# Editing a minibinder against a Nitrospirota BON domain protein

The target is a BON domain-containing protein from Nitrospirota.

Target sequence: MILEQEALLTTEDREIGARVVKNLRSNAVLPSPPDLRIVVASGVVRLEGCVSFPAEKALIEEIVRFTPGVLAVENALRLLPCSSRRSES

Starting minibinder: SEEAEFKAIVNELMKEMWKFLIYLQKTKDKEKAKKIAKEQIEFIEEVLKIIEKSGNKGLDKFKRALESLAEIWRIILEDLDN

Modelled complex:
């Protein structure tokens, strides 16, 4: 789980990001999706990474949306396979 | 407080769903998985009834979260039926 923030972020956005990471850790049994990336800007949380199930994508979004201070969630999580290096039937 | 109680319920339901998704990756027992999902939906709907009967609009964020969680469980059930 990787929290990324842009240099122009407010103190509020940094605090939101910290709360999001804390909530994901406390609600999710580890390990979290290993490539989960979290970007916070202007109260909007963007989620990137790969998940195995549609329900996993939706659950992560709901945990984030439930976090205090989050105004909106941009859910860019992708269902596996996320990469063209894997072939599958 | 009432808010603290519903917050704890929502967080526990989120933990239960996350544990279930990990379990689902390991299990081949679809019938047990369906039973768990149905039980979770039933519990969520009972909590929603309590919030709706309260008429307390301060609980709307918990209502929205619970409705979302129930919908996620319904998606899980549909996937298990295929």
């Amino acid at each position: 789980m990787i929290l990324e923030q842009e240099a122009l972020l407010t103190t509020e956005d940094r605090e939101i990001g910290a709360r999001v990471v804390k909530n994901l850790r406390s609600n999710a049994v580890l390990p979290s999706p290993p490539d989960l990336r979290i970007v916070v800007a202007s109260g909007v949380v963007r989620l990137e990474g790969c998940v195995s199930f549609p329900a996993e994508k939706a659950l992560i979004e709901e945990i984030v949306r439930f976090t205090p201070g989050v105004l909106a969630v941009e859910n860019a999580l992708r269902l596996l396979p996320c990469s063209s290096r894997r072939s599958e039937s | 407080s009432e808010e603290a109680e519903f917050k704890a319920i929502v967080n526990e339901l989120m933990k239960e769903m996350w544990k279930f998704l990990i379990y689902l990756q390991k299990t081949k027992d679809k019938e047990k998985a369906k039973k768990i999902a149905k039980e979770q939906i039933e519990f969520i709907e009972e909590v929603l009834k309590i919030i709706e009967k309260s008429g307390n609009k301060g609980l709307d964020k918990f209502k929205r979260a619970l409705e979302s969680l129930a919908e996620i469980w319904r998606i899980i059930l549909e996937d298990l039926d295929n």

All structures and binding outcomes here were predicted by computation, not measured.

## Trial 1: K7L+V10Y+I22F

On the binder's first helix, K7 and V10 lay against target F66, and I22 against target V29. Editing them together was predicted to be strongly deleterious. No reliable binding pose emerged, so the blame could not be assigned, and the starting design remained the best so far.

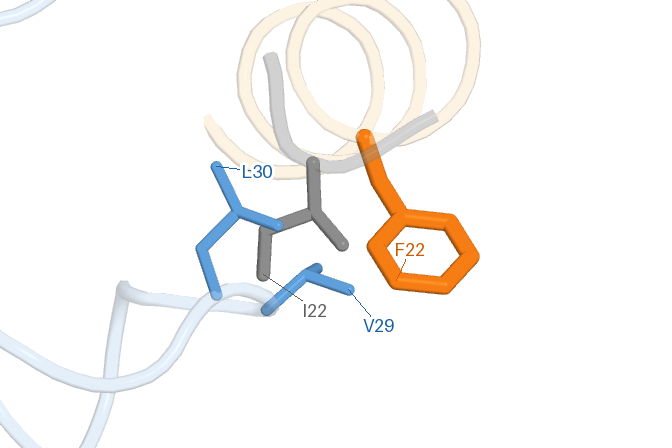
I22F near target V29 and L30, with the old side chain gray, the new one orange and target residues blue. The close-ups each come from a single predicted structure, whose polar contacts are dashed; the text counts only contacts that most of the models share.

## Trial 2: L21K

Binder L21, also on helix 1, rested on target A55 and E56. Lysine came out far behind in the prediction, and the complex could not be modelled with confidence. Although it might have paired with E56, the position probably needed leucine's nonpolar shape more than a charge.

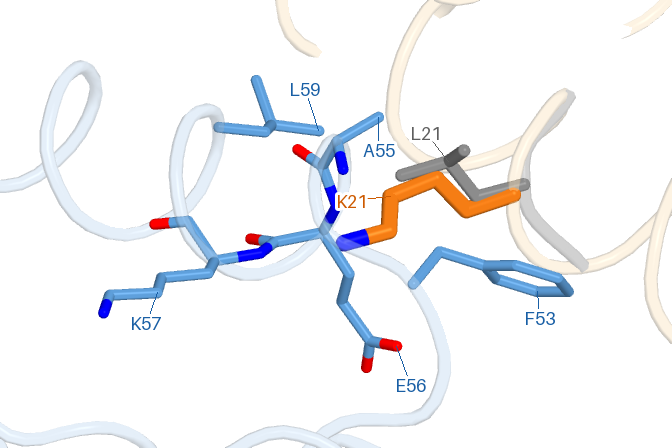
L21K overlaid on the earlier design's pose, with target F53, A55, E56, K57 and L59.

## Trial 3: S68N

S68, on binder helix 3, touched target E62 and hydrogen-bonded to it. The edit was predicted to be neutral and was not kept. Asparagine preserved both interactions, suggesting that either small hydrogen-bond donor suited this carboxylate.

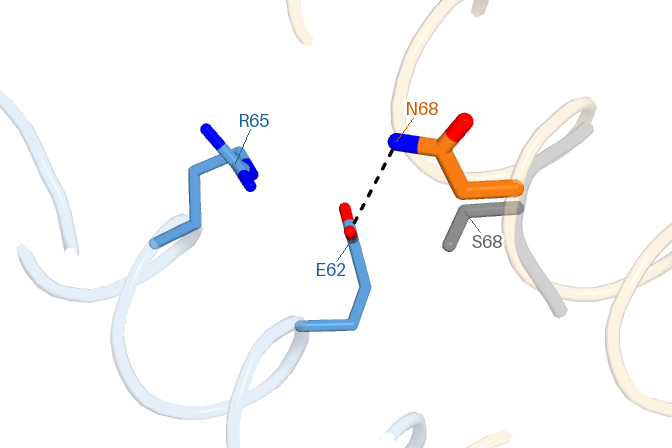
S68N with target E62 and R65.

## Trial 4: K15S+M17F+I22F

Along binder helix 1, K15 met target N27, M17 met L59 and I22 met V29. The prediction put this variant far behind, without a dependable pose. I22F was shared with trial 1, which made it a suspect, but it was never tried alone.

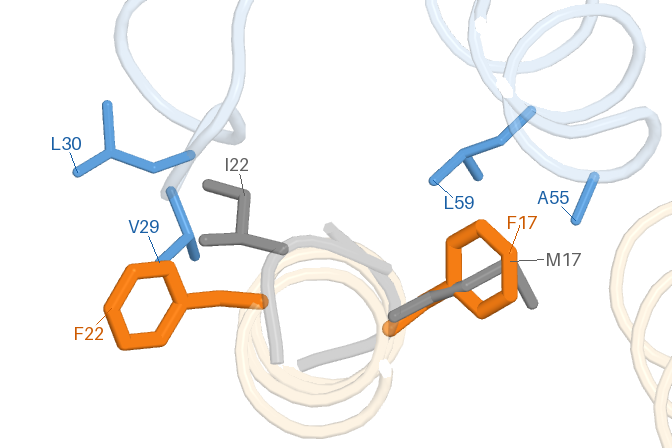
I22F and M17F with target V29, L30, A55 and L59.

## Trial 5: A65L

The small A65 of binder helix 3 sat against target F66. Leucine was predicted to be deleterious. It reached target E62 as well as F66, but binder M14 lost E62, and binder W18 traded target E56 for L30. The extra bulk may have unsettled the neighboring packing.

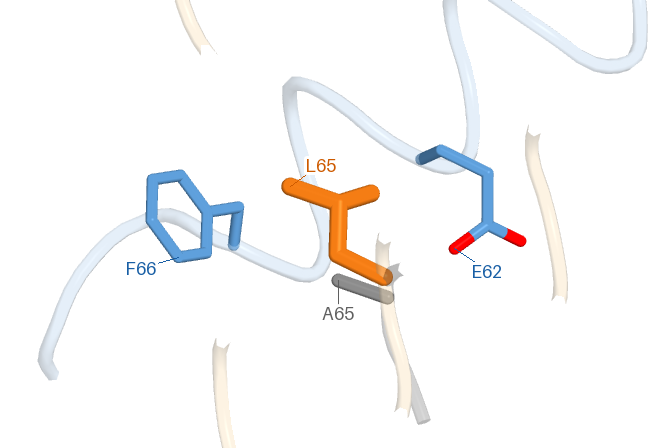
A65L with target E62 and F66.

## Trial 6: M14E+A65F+I72A

Binder M14 nestled among target N27, L59, E62, I63 and F66. Binder A65 touched F66, and I72 on helix 3 covered target A55 and A58. This combination came out far behind in the prediction and gave no credible pose. Burying a glutamate beside E62 was a plausible cause, though the other edits could also have hurt.

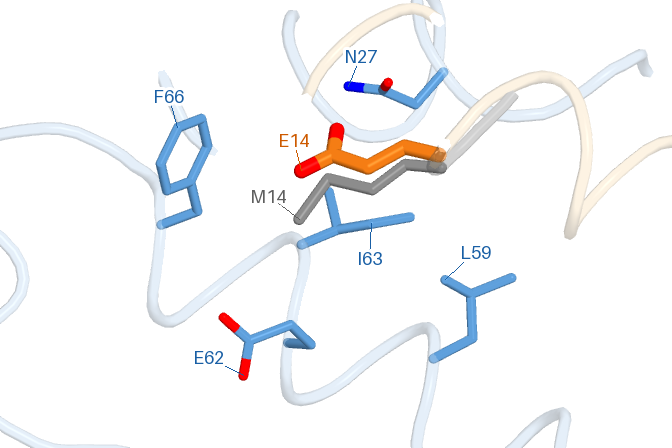
M14E overlaid on the earlier design's pose, with target N27, L59, E62, I63 and F66.

## Trial 7: L21Y+R64Y+A65V

Before these edits, binder L21 contacted target A55 and E56, R64 on helix 3 contacted target R65, and A65 contacted target F66. The set was predicted to be severely deleterious, leaving the pose uncertain. It altered both L21 and A65, each already sensitive to a single edit.

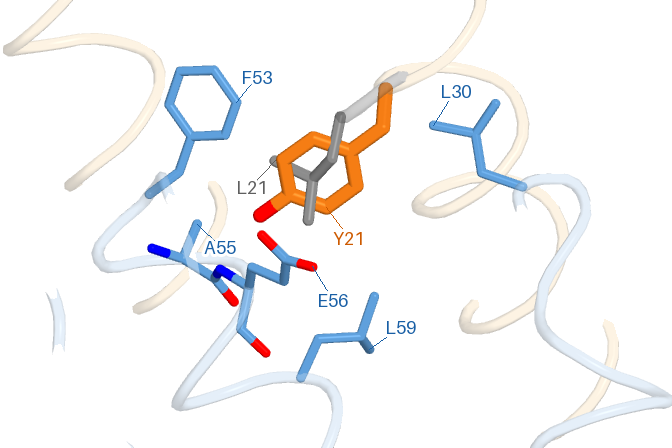
L21Y with target L30, F53, A55, E56 and L59.

## Trial 8: I72V

Binder I72 lay over target A55 and A58. Shortening it to valine came out behind in the prediction. Both contacts survived, and binder I22 gained target L30, so the contacts did not explain the drop. Valine may have filled the space above the alanines less well.

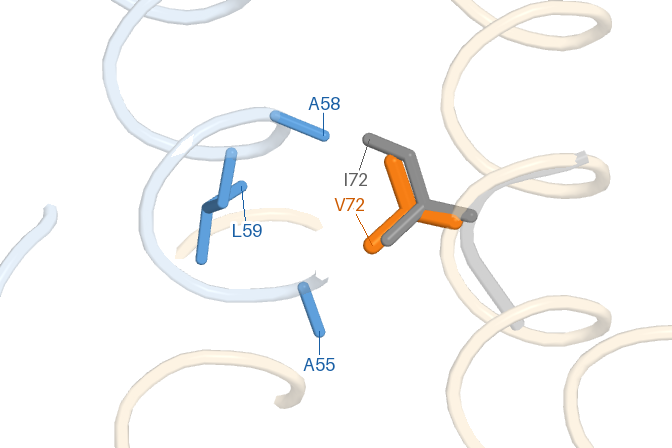
I72V with target A55, A58 and L59.

## Trial 9: K7I+F62L+A65L

Binder K7, together with F62 and A65 on helix 3, surrounded target F66. Replacing them was predicted to be highly deleterious. Both leucines still touched F66, but I7 did not. Binder L24 gained target F53, while I22 lost V29, M14 lost E62 and S68 lost its hydrogen bond to E62. As in trial 5, L65 reached E62 and may have crowded that spot.

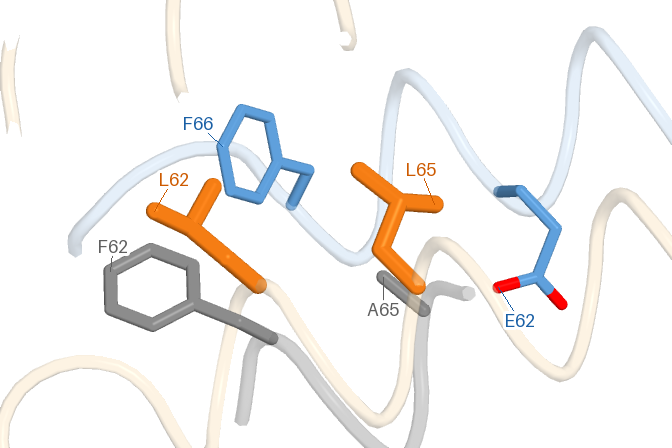
A65L and F62L with target E62 and F66.

## Trial 10: W18I

The large ring of binder W18, on helix 1, spanned target A28, E56, L59 and I60. Isoleucine fell behind in the prediction. It touched only target N27 and L59, while binder M14 lost L59 and I22 lost V29. A short, branched side chain probably lacked the reach for this site.

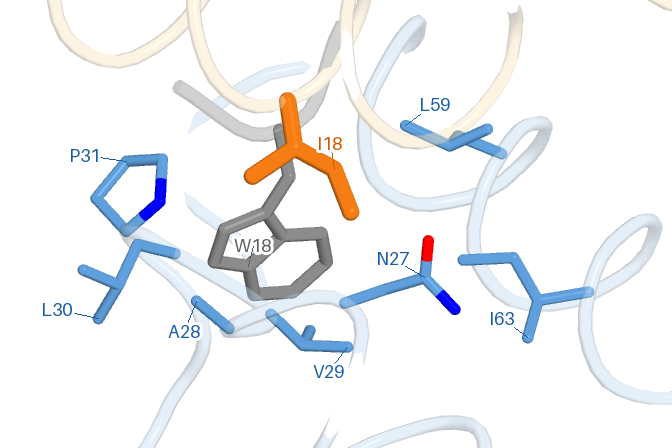
W18I with target N27, A28, V29, L30, P31, L59 and I63.

## Trial 11: K19R

K19 on binder helix 1 only grazed target V29. Arginine was predicted to be neutral, so the starting design stayed in place. The new side chain was just as peripheral, and a contact gained between binder I22 and target L30 brought no evident advantage.

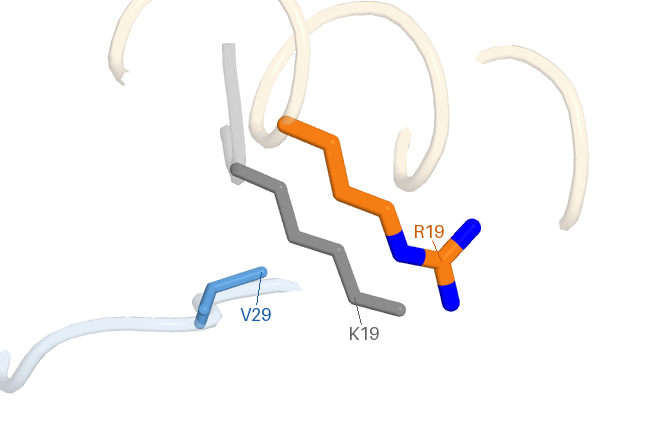
K19R with target V29.

## Trial 12: M14F

Binder M14 occupied the patch formed by target N27, L59, E62, I63 and F66. Phenylalanine was predicted to be beneficial, and this variant became the best design so far. F14 kept those partners except L59, so the gain did not come from wider contact. A rigid aromatic ring may simply have fitted better against I63 and F66.

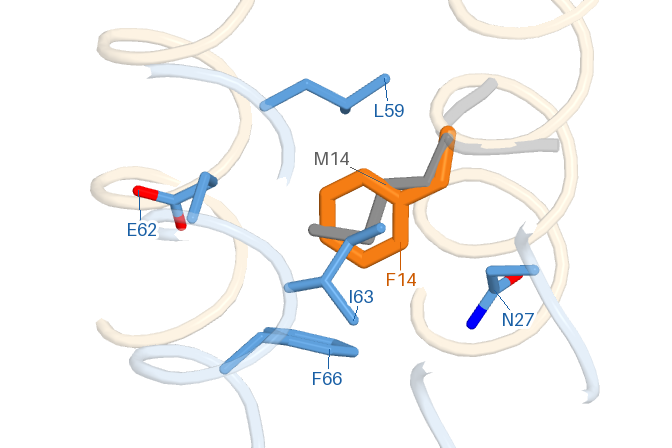
M14F with target N27, L59, E62, I63 and F66.

## Trial 13: N11K+Q25Y+F62M

In the M14F design, binder N11 on helix 1 hydrogen-bonded to target N27, Q25 farther along touched target F53, and F62 touched target F66. The variant came out behind that design in the prediction. Y25 spread over target F53, P54 and A55, and M62 held on to F66. K11 met F66 but gave up the hydrogen bond, while binder L21 lost target A55 and I22 lost V29. These losses may have outweighed the added contacts.

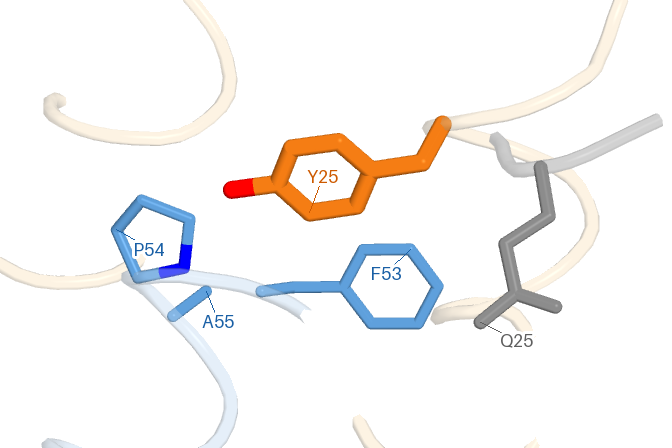
Q25Y with target F53, P54 and A55.

## Trial 14: L21V+K61E+R64I

Binder L21 sat on target A55 and E56. On helix 3, K61 brushed target F66, and R64 now had no consistent partner. The edits were predicted to be strongly deleterious, and no trustworthy pose was found to explain why.

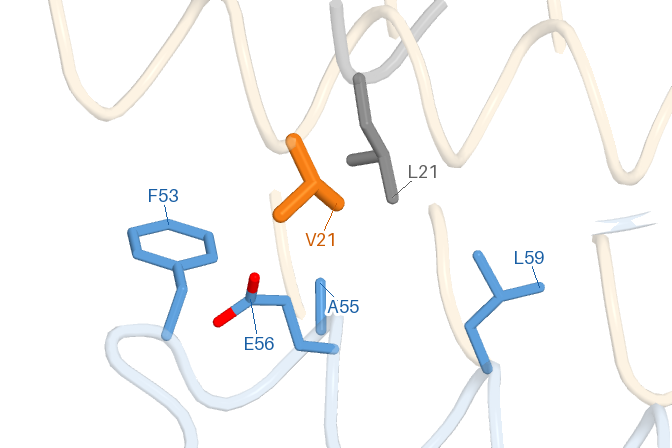
L21V with target F53, A55, E56 and L59.

## Trial 15: L21V

Here only binder L21, the partner of target A55 and E56, was changed. The prediction again placed the variant far behind the M14F design. Valine touched target F53 instead of leucine's partners, and binder I72 lost A55. This edit alone could therefore account for trial 14. Together with the lysine and tyrosine variants, it suggested a close fit to leucine's length and shape.

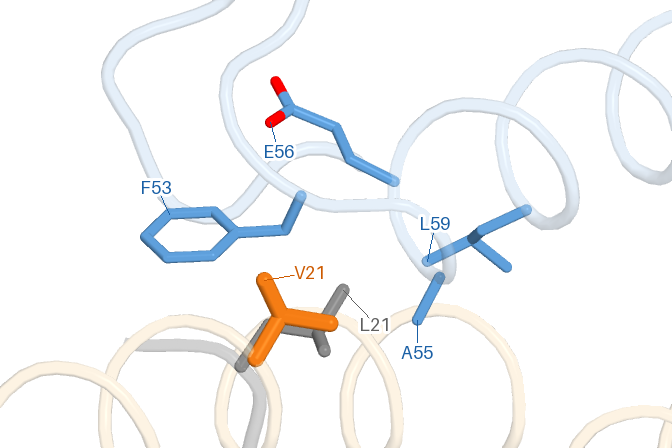
L21V alongside target F53, A55, E56 and L59.

## Trial 16: W18M+Q25Y+I75M

In the best design so far, binder W18 touched target A28, V29, E56, L59 and I60, Q25 touched F53, and I75 on helix 3 had no lasting target contact. This set came out ahead in the prediction, and all its edits were carried forward with M14F.

M18 retained target A28, V29 and L59, Y25 lay against F53, and M75 reached P54 and A55. Binder F14 also gained L59, and K26 gained F53. Flexible methionine may have reached where isoleucine could not at positions 18 and 75. No edit could be credited individually, and Q25Y had also been part of a losing set.

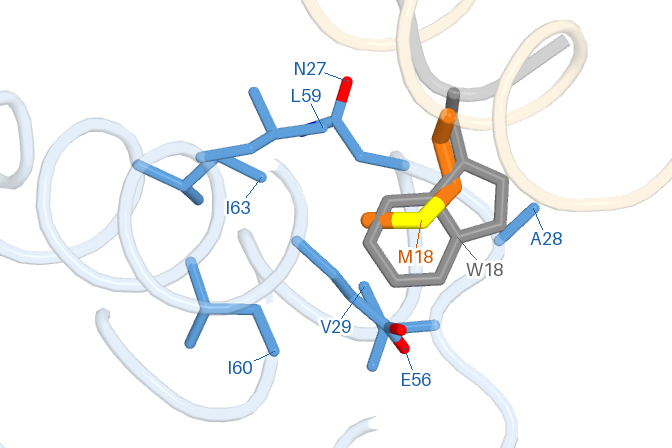
W18M with target N27, A28, V29, E56, L59, I60 and I63.

## Trial 17: D29G+K61R+A65S

Binder D29 sat in a loop with no stable target contact, K61 skimmed target F66, and A65 pressed against it. The combination was predicted to be strongly deleterious and was dropped. G29 still had no partner, but both other residues touched F66, with R61 hydrogen-bonding to its backbone and S65 to target E62. These contacts did not explain the loss. Burying a polar serine or loosening the loop might have outweighed the new bonds.

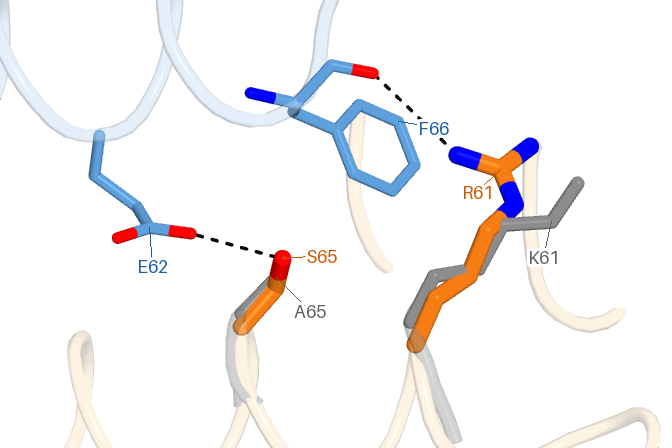
A65S and K61R with target E62 and F66.

## What this target wants from a binder

The best design overall was M14F+W18M+Q25Y+I75M, which came out far ahead of the start in the prediction and had a confidently modelled interface.

Final sequence: SEEAEFKAIVNELFKEMMKFLIYLYKTKDKEKAKKIAKEQIEFIEEVLKIIEKSGNKGLDKFKRALESLAEIWRMILEDLDN

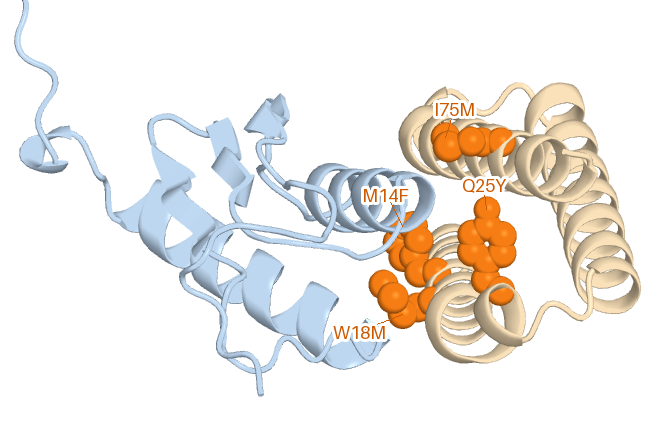
The final complex, with the target pale blue, the binder pale orange and side chains that differ from the start as orange spheres.

The predictions favored a mostly nonpolar face built from binder helices 1 and 3. At its center, position 14 preferred phenylalanine against target L59, I63 and F66, and binder K7, V10, F62 and A65 also enclosed F66. Position 18 appeared to need a long hydrophobic side chain, tryptophan or methionine, to reach target A28 and L59.

Around target A55, the predictions favored leucine at binder position 21 and isoleucine over valine at 72. Y25 and M75, supported only as part of a set, covered target F53 and P54. A small hydrogen-bond donor at binder position 68 suited target E62.

The predictions argued against replacing binder L21, shortening the side chains at 18 or 72 to branched ones, and enlarging A65. Phenylalanine at 22 and glutamate at 14 were also suspect, though tried only in combinations. Added contacts or hydrogen bonds did not by themselves ensure better predicted binding.